A phenylalanine on a loop, close to several glutamates, marks this site on an IPT/TIG domain-containing protein from Rhodobacterales. The binder was a nanobody of 117 residues.

Target sequence: MNIILSPVRLDTQLELFKSGDTLTINGEAFDFSALPAGATLPRAAINCDWIAGDVTRDEAGVLTVPVVLPHGGNAPEETCFPEPLVDVPDGPVELPPYNTEEILE

Starting nanobody: EVQLVESGGGLVQPGGSLRLSCAASGGTISNHPVGWFRQAPGKEREFVAAIYWSPGITAYADSVKGRFTISADNSKNTAYLQMNSLKPEDTAVYYCAKKRSRYSTDWGQGTLVTVSS

The predicted pose of the binder on its target:
């Protein structure tokens, strides 16, 4: 499973947990196991505001899930323009930090 | 490091269209994610659109979805942002961005888009 992060300035935090083809988003599970290889699940068919786009499964059977990435006003570059999460292992998903550690002086 | 030069900005009436270009030199645009960001006066810079080459997907901010299209021509080493149905709220300096690594991004100088009657 690959996860594409779409950065958005939001105050709400995000927690992701992956188990196989199931992505749990802030405690709500979304199971994509029924999506066939080479198929697309339109964003409009998904009742989750954290899903940022169409969910796809490639011909090799690999899921790609676009997810909204919330960030603060002092977020680092890794969060403001994040790289995709590739071949995400099961368990808690490590996300780029919401803000940089404070350097306000 | 990649140098990015945006072009195609200008003044346009509401409902109009513009196509922004981002020409890259000193490296390819197809090895790391490429995106467009914008910053309106007095506001924070915000994400607009991106291309992720692996796995080959595009992403859009909700505010532009269905109106803006990001694309690229790798033979010209250039990314594009097609902006349709422009609104006054789209007025901003638009920046092209390319990831260099997880922690660093190359930014263009920006091109001004003004949407006003």
């Amino acid at each position: 499973m690959n996860i594409i992060l779409s950065p958005v300035r939001l105050d709400t935090q995000l927690e992701l947990f992956k188990s196989g083809d199931t992505l749990t988003i802030n405690g709500e599970a979304f199971d994509f196991s029924a999506l066939p290889a080479g198929a697309t699940l339109p964003r409009a068919a998904i009742n989750c505001d954290w899903i940022a786009g169409d969910v796809t499964r490639d011909e090799a059977g690999v899921l790609t899930v676009p997810v909204v990435l919330p960030h603060g006003g002092n977020a680092p570059e890794e969060t403001c323009f994040p790289e995709p999460l590739v071949d995400v292992p099961d368990g808690p998903v490590e996300l780029p930090p919401y803000n940089t550690e404070e350097i306000l002086e | 490091e990649v140098q990015l030069v945006e072009s195609g900005g200008g003044l346009v009436q509401p409902g109009g269209s513009l196509r922004l270009s981002c020409a890259a030199s000193g490296g390819t645009i197809s090895n790391h994610p490429v995106g467009w960001f914008r910053q309106a006066p007095g506001k924070e810079r915000e994400f607009v659109a991106a291309i992720y080459w692996s796995p080959g997907i595009t992403a859009y901010a909700d505010s532009v979805k269905g109106r803006f299209t990001i694309s690229a021509d790798n033979s010209k080493n250039t990314a594009y942002l097609q902006m349709n149905s422009l609104k006054p709220e789209d007025t901003a300096v638009y920046y092209c961005a390319k990831k260099r690594s997880r922690y660093s991004t190359d930014w263009g100088q920006g091109t001004l888009v003004t949407v006003s009657s």

Nothing was measured in a lab: all structures were computed, and each effect was called from a model's assessment of the interface. Numbering runs sequentially along each chain rather than by an antibody scheme.

In the starting model, the target's Phe81 lay against the binder's Pro33, Phe37, Ala97, Lys99 and Thr105. The target's Glu77 and Glu78 faced CDR3, and its Ile4 and Pro84 faced CDR2. Each mutant was compared with the parent, meaning the best design up to that point. Swapped residues are always the binder's, and their contact partners the target's.

## Position 105

Threonine 105 in CDR3, which hydrogen-bonded to Glu77 and leaned on Phe81, was changed to serine. With this swap, the binder was predicted to grip more tightly than the parent, and the mutant took its place. Serine gave up the Phe81 contact but bonded to Glu77 through both backbone and side chain. Losing the methyl group may have let it settle closer to the carboxylate, although contacts also shifted elsewhere.

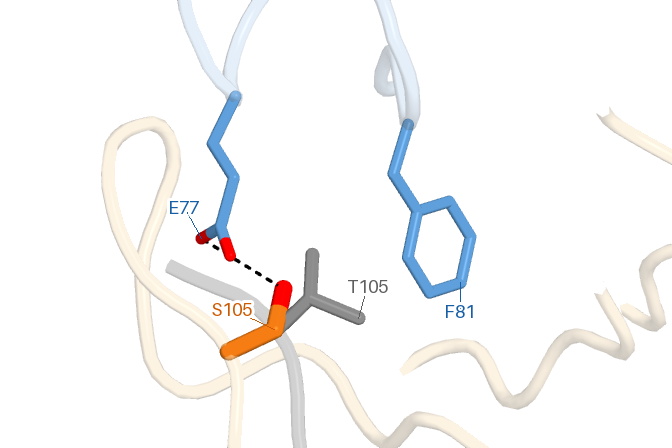
Threonine 105 to serine near Glu77 and Phe81, with the old side chain gray, the new one orange and target residues blue. Each close-up shows one of several predicted models, with close polar atoms joined by dashes; the text follows the consensus of the predictions, so the two can differ.

## Positions 32 and 52

Histidine 32 in CDR1 went to arginine, and tyrosine 52 in CDR2 to leucine. The histidine had no lasting partner, while the tyrosine touched Pro84 and bonded to the Pro82 backbone. The pair improved predicted binding and was carried forward. Arg32 formed a salt bridge with Glu83, and Leu52 nestled against Ile4 and Pro84. Both charge pairing and nonpolar fit were plausible gains, but this mutant could not separate them.

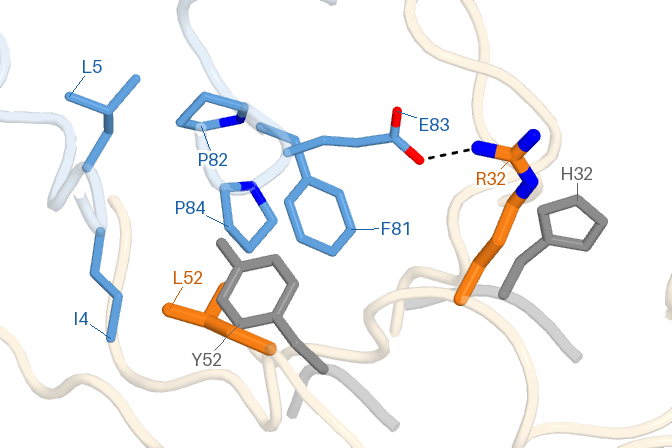
Histidine 32 to arginine and tyrosine 52 to leucine, with the target's Ile4, Pro82, Glu83 and Pro84.

## Positions 55 and 104

Proline 55 in CDR2, by then without a regular contact, became leucine, and serine 104 in CDR3, which grazed Glu77, became threonine. The mutant outperformed the parent in the model and succeeded it. Leu55 reached Asn2, Ile4 and Pro84, while the binder's Trp53 left Pro84 and Thr104 still only grazed Glu77. Better coverage of this largely nonpolar patch was a likely reason, though neither swap was made alone.

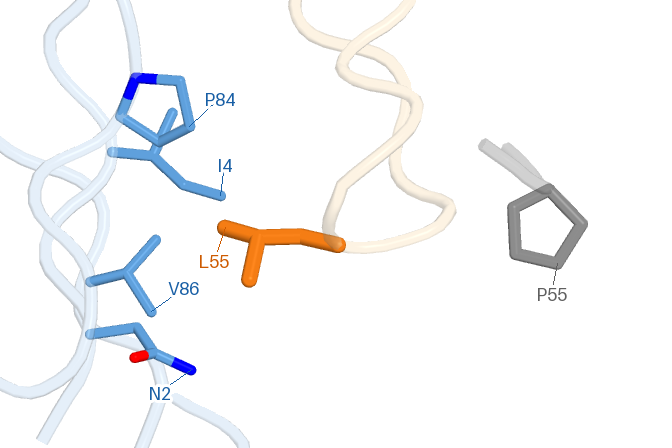
Proline 55 to leucine near the target's Asn2, Ile4, Pro84 and Val86, with the old binder laid onto the new pose.

## Position 34

Valine 34 in CDR1, at the fringe of Phe81, was shortened to alanine. Judged against the parent, the swap made essentially no difference to predicted binding and was not kept. Alanine was just as peripheral, suggesting that the interface drew little from this side chain.

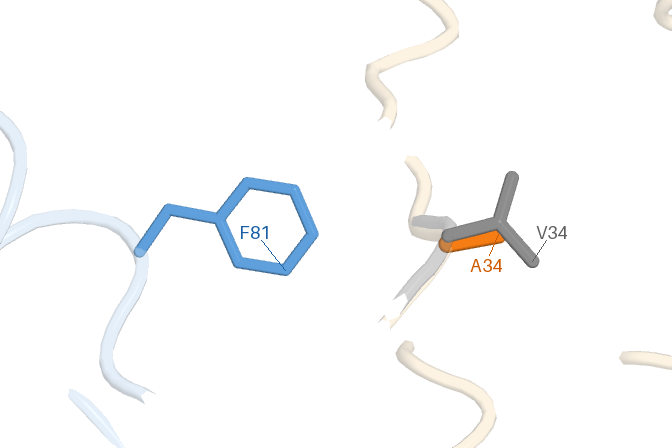
Valine 34 to alanine beside the target's Phe81.

## Positions 55 and 103

Leucine 55, lying on Asn2, Ile4 and Pro84, went to phenylalanine, and tyrosine 103 in CDR3, lying on Glu78, went to tryptophan. The bottom line was much poorer predicted binding, so the parent stayed. Both rings retained the old contacts and Phe55 added Val86, but a salt bridge from the binder's Asp62 to the target's Arg43 disappeared. Either larger ring may have nudged the binder out of position.

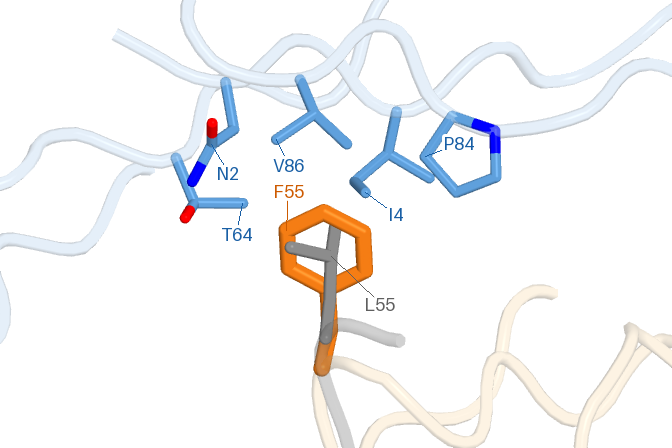
Leucine 55 to phenylalanine among the target's Asn2, Ile4, Pro84 and Val86.

## Positions 99 and 105

Lysine 99 was changed to arginine and serine 105 to glycine, both in CDR3. The lysine lay along Phe81 and bonded to its backbone, and the serine held Glu77. Once both swaps were made, the binder was expected to grip far more loosely, and they were dropped. The model could not place the mutant reliably. Arginine's broader tip may have fitted badly, or the missing serine hydroxyl may have loosened CDR3.

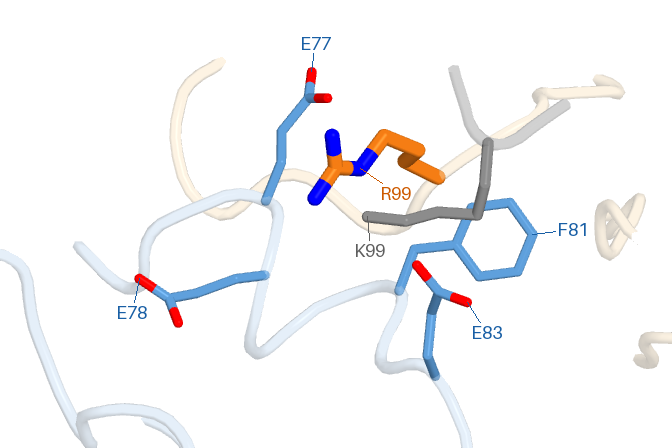
Lysine 99 to arginine, laid onto the parent's pose near the target's Glu77, Glu78, Phe81 and Glu83.

## Position 55

Leucine 55, on Asn2, Ile4 and Pro84, was replaced by histidine. This reduced predicted binding, and leucine stayed. Histidine found no stable partner, and the binder's Trp53 took up contact with Pro84 and Val86 instead. The more polar ring probably suited this patch less well than leucine did.

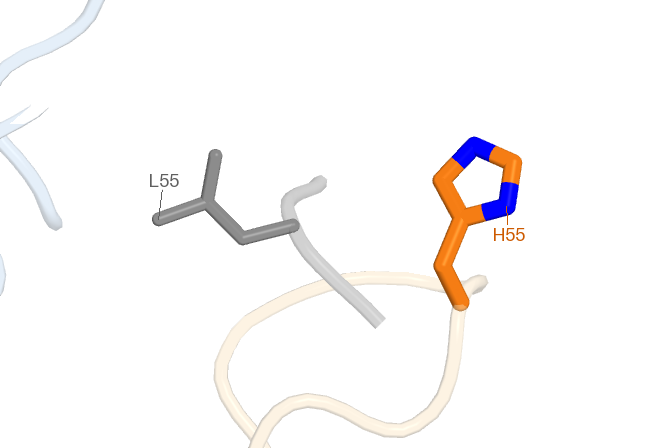
Leucine 55 to histidine, with the old binder laid onto the new pose and no target residue close enough to draw.

## Position 57

Isoleucine 57 in CDR2, which rested on Ile4, was trimmed to alanine. The mutant far outperformed the parent in the prediction and became the new parent. Alanine only brushed Ile4 and nothing was gained elsewhere, so the contacts did not explain the result. Possibly isoleucine had crowded a patch already occupied by the binder's Leu52 and Leu55.

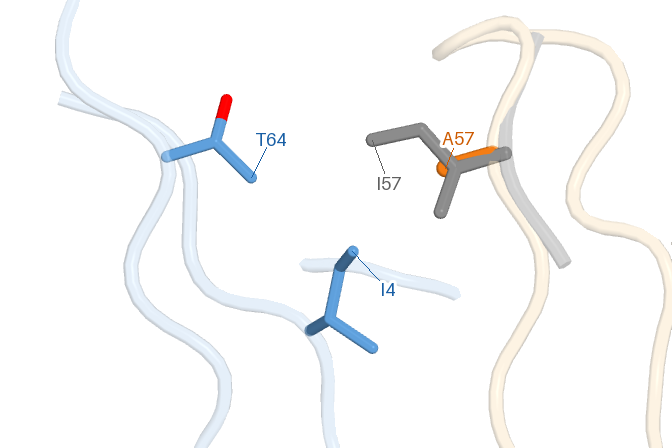
Isoleucine 57 to alanine near the target's Ile4 and Thr64.

## Position 54

Serine 54 in CDR2, which skimmed Pro84 and Val86, became tryptophan. Relative to the parent, the swap greatly diminished predicted binding and was discarded. Tryptophan pressed against Pro84, but the binder's Pro33 lost touch with Glu83. The bulky ring may have pushed that target loop away from CDR1.

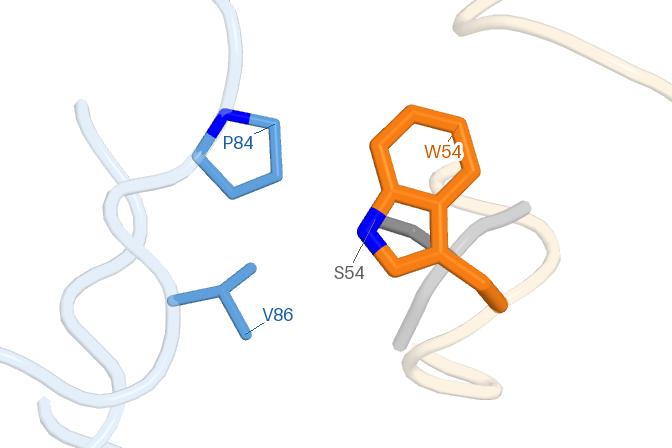
Serine 54 to tryptophan beside the target's Pro84 and Val86.

## Position 54 again

The same serine, at the edge of Pro84 and Val86, was changed to asparagine. Predicted binding came out essentially unaffected, and serine was retained. Asparagine made the same glancing contacts, suggesting room for a modest polar side chain but no reward for it.

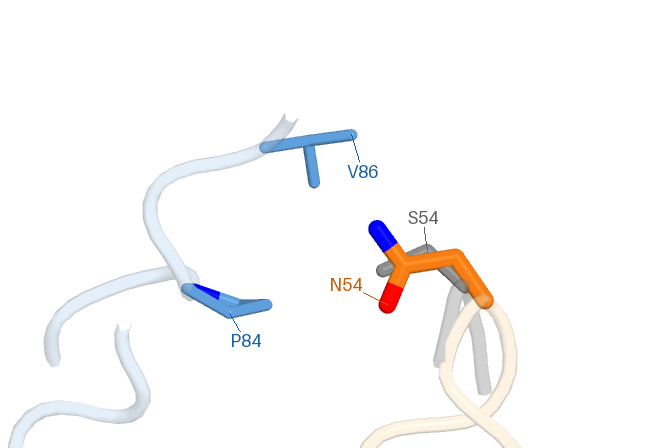
Serine 54 to asparagine beside the target's Pro84 and Val86.

## Positions 52 and 54

Leucine 52, against Ile4 and Pro84, went to serine, and serine 54, skimming Pro84 and Val86, went to alanine. With these swaps the modelled grip was far looser, and the parent stood. Ser52 kept Pro84 but lost Ile4, and Ala54 had no consistent contact. Thinner nonpolar cover at position 52 was a plausible cause, though the alanine could also have contributed.

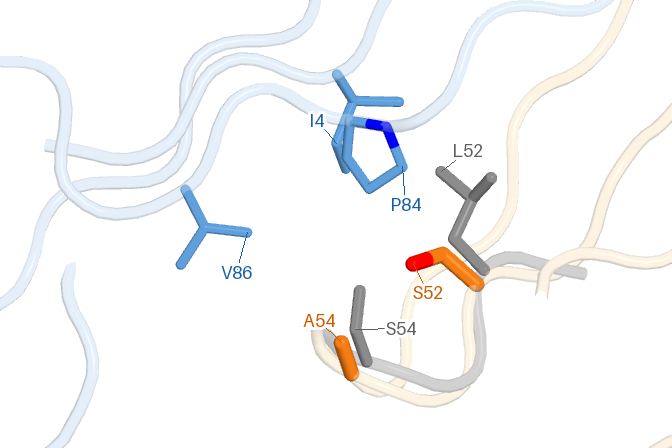
Leucine 52 to serine and serine 54 to alanine, with the target's Ile4, Pro84 and Val86.

## Position 52

Leucine 52, spanning Ile4 and Pro84, was returned to the original tyrosine. The reversion lowered predicted binding and was not adopted. Tyrosine touched the same residues, so the contacts alone gave no explanation. Leucine's smaller, branched shape may have fitted better, and the result supported a role for it in the earlier double swap.

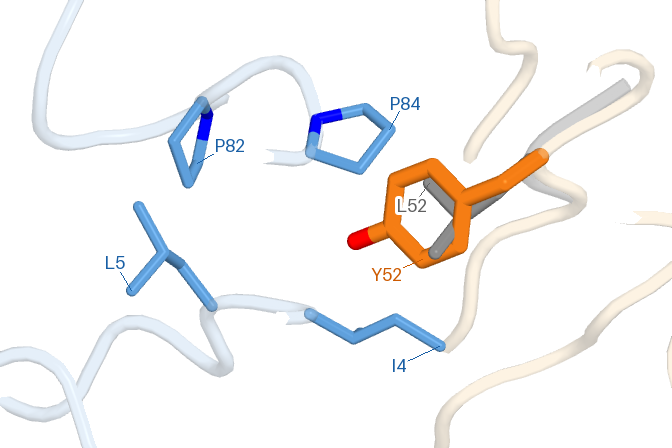
Leucine 52 to tyrosine near the target's Ile4, Leu5, Pro82 and Pro84.

## Position 32

Arginine 32, the salt-bridge partner of Glu83, was changed to tyrosine. The mutant fell far short of the parent in the prediction and was set aside. No dependable binding arrangement emerged. The lost charge probably mattered, but earlier designs had docked with histidine here and no such bridge, so tyrosine's bulk may also have interfered.

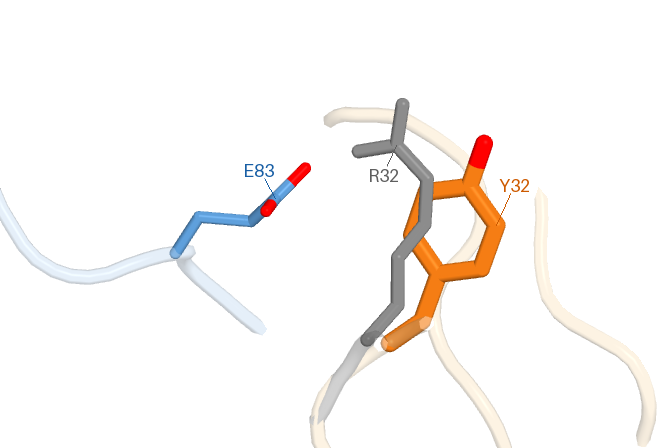
Arginine 32 to tyrosine, laid onto the parent's pose beside the target's Glu83.

## Position 33

Proline 33 in CDR1, tucked against Phe81 and Glu83, became methionine. Compared with the parent, it conferred much weaker predicted binding, so proline stayed. Methionine touched Phe81 and Pro84, but the binder's Leu52 and Leu55 both left Ile4, and Leu55 also left Pro84. A long, flexible chain in place of the compact ring seemed to disturb the seating of CDR2.

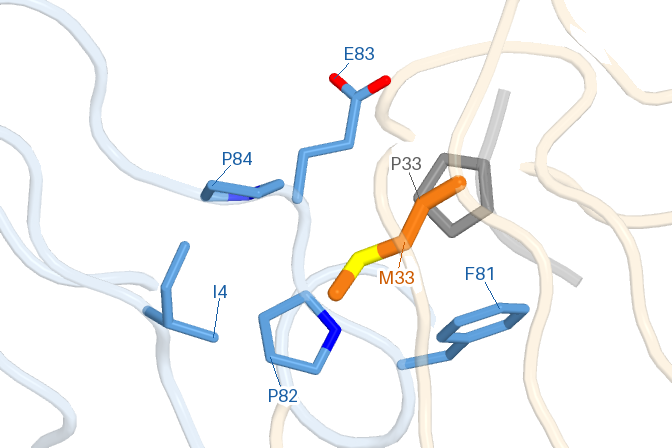
Proline 33 to methionine, with the target's Ile4, Phe81, Glu83 and Pro84.

## Position 97

Alanine 97, at the base of CDR3 and against Phe81, was changed to lysine. The upshot was far poorer predicted binding, and the swap was rejected. The model found no trustworthy placement. A long, charged side chain probably intruded on the nonpolar space that Phe81 occupied.

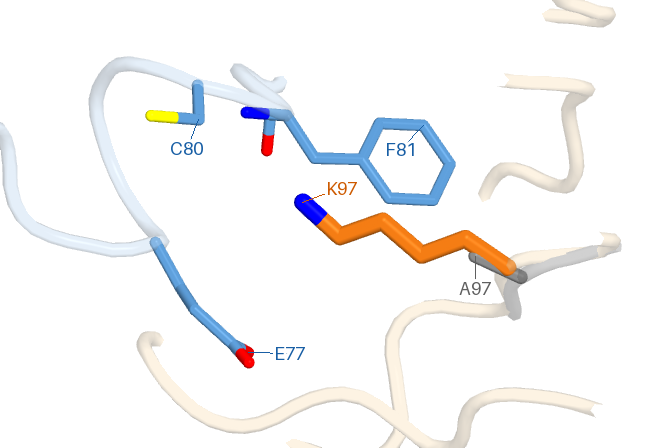
Alanine 97 to lysine, laid onto the parent's pose near the target's Glu77, Cys80 and Phe81.

## Positions 103 and 104

Tyrosine 103, resting on Glu78, went to aspartate, and threonine 104, grazing Glu77, went to lysine. After both swaps the binder was expected to grip more loosely, and the parent remained. Asp103 made only faint contact with the glutamates, and Lys104 formed no salt bridge. Trading a ring for a negative charge beside acidic residues was a likely cost, although it was not tested alone.

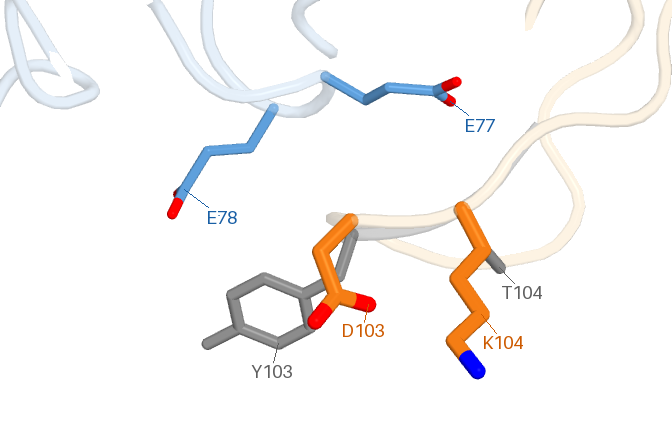
Tyrosine 103 to aspartate and threonine 104 to lysine, near the target's Glu77 and Glu78.

## Position 28

Threonine 28 in CDR1, which had no persistent target contact, became serine. This did essentially nothing to predicted binding and was not carried forward. Serine also stayed clear of the target, which probably explained the tolerance, though the binder's Ser105 lost a hydrogen bond to Glu77.

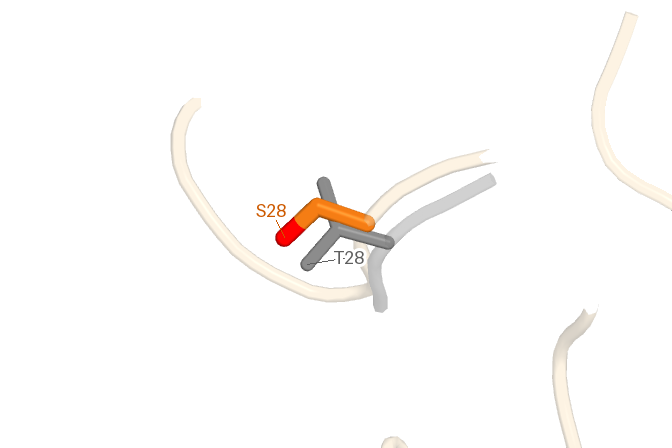
Threonine 28 to serine, with no target residue close enough to draw.

## Position 33 again

Proline 33, against Phe81 and Glu83, was changed to glycine. The mutant badly underperformed the parent in the model and was dropped. Its position on the target was left uncertain. Glycine removed both the ring's contact surface and its backbone restraint, and together with methionine it suggested that proline's particular shape mattered.

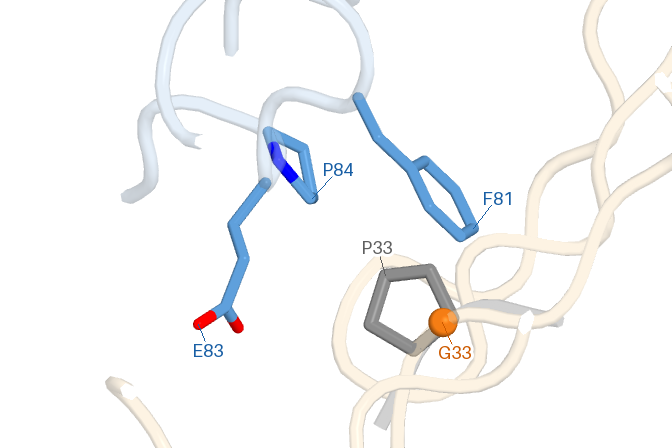
Proline 33 to glycine, laid onto the parent's pose near the target's Phe81, Glu83 and Pro84.

## Positions 103 and 105

Tyrosine 103, on Glu78, became histidine, and serine 105, bonded to Glu77, became asparagine. Judged against the parent, the pair sharply diminished predicted binding and was not kept. The model settled on no credible complex. Asparagine may have been too long for serine's bonding geometry, or histidine may have covered Glu78 poorly.

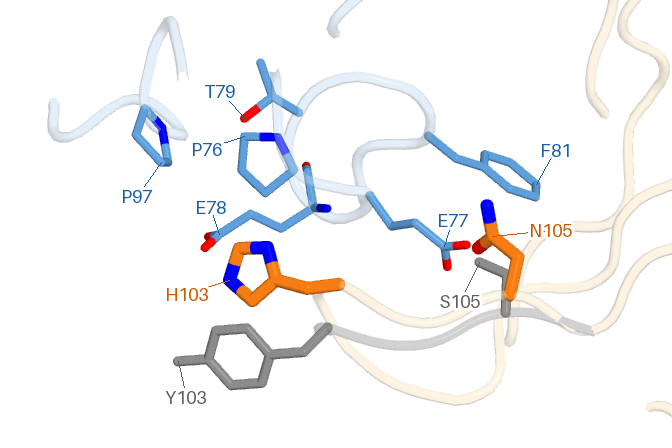
Tyrosine 103 to histidine and serine 105 to asparagine, laid onto the parent's pose near the target's Glu77, Glu78 and Phe81.

## The resulting design

The best design was the isoleucine 57 to alanine mutant, which also carried Arg32, Leu52, Leu55, Thr104 and Ser105. It was predicted to bind far better than the start, with a confidently modelled interface.

Final nanobody: EVQLVESGGGLVQPGGSLRLSCAASGGTISNRPVGWFRQAPGKEREFVAAILWSLGATAYADSVKGRFTISADNSKNTAYLQMNSLKPEDTAVYYCAKKRSRYTSDWGQGTLVTVSS

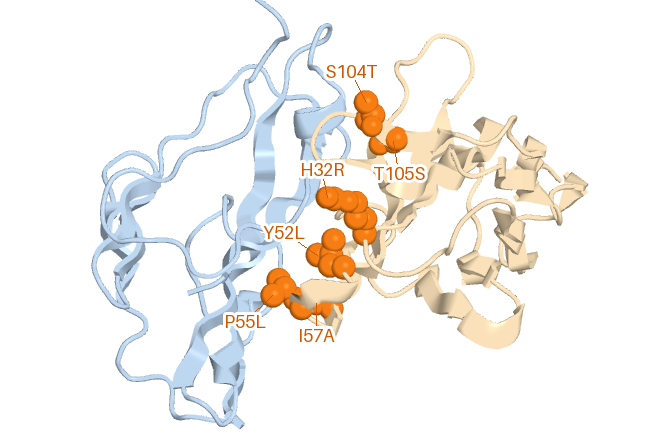
The whole final complex, with the target pale blue, the binder pale orange and the side chains that differ from the start as orange spheres.

## What the target wants

The predictions favored a close-fitting pocket for the target's Phe81, built from the binder's Pro33, Phe37, Ala97 and Lys99. Over the target's Ile4 and Pro84, they favored leucines at binder positions 52 and 55, with a small alanine at 57 and serine or asparagine at 54.

The target's glutamates were best met by positive charges and hydrogen-bond donors: Arg32 for Glu83, Arg102 for Glu78 with Tyr103 alongside, and Ser105 and Trp107 for Glu77. In the framework, the binder's Glu44 paired with the target's Arg9 and its Phe47 covered the target's Pro7, but neither was varied.

The predictions argued against replacing the binder's Pro33, putting a long charged residue at 97, or placing aromatic rings at 32, 52, 54 or 55. Replacements of Lys99, Tyr103 and Ser105 fared poorly too, though only in double mutants. Added contact was no guarantee of better predicted binding, and the largest gain came from making a side chain smaller.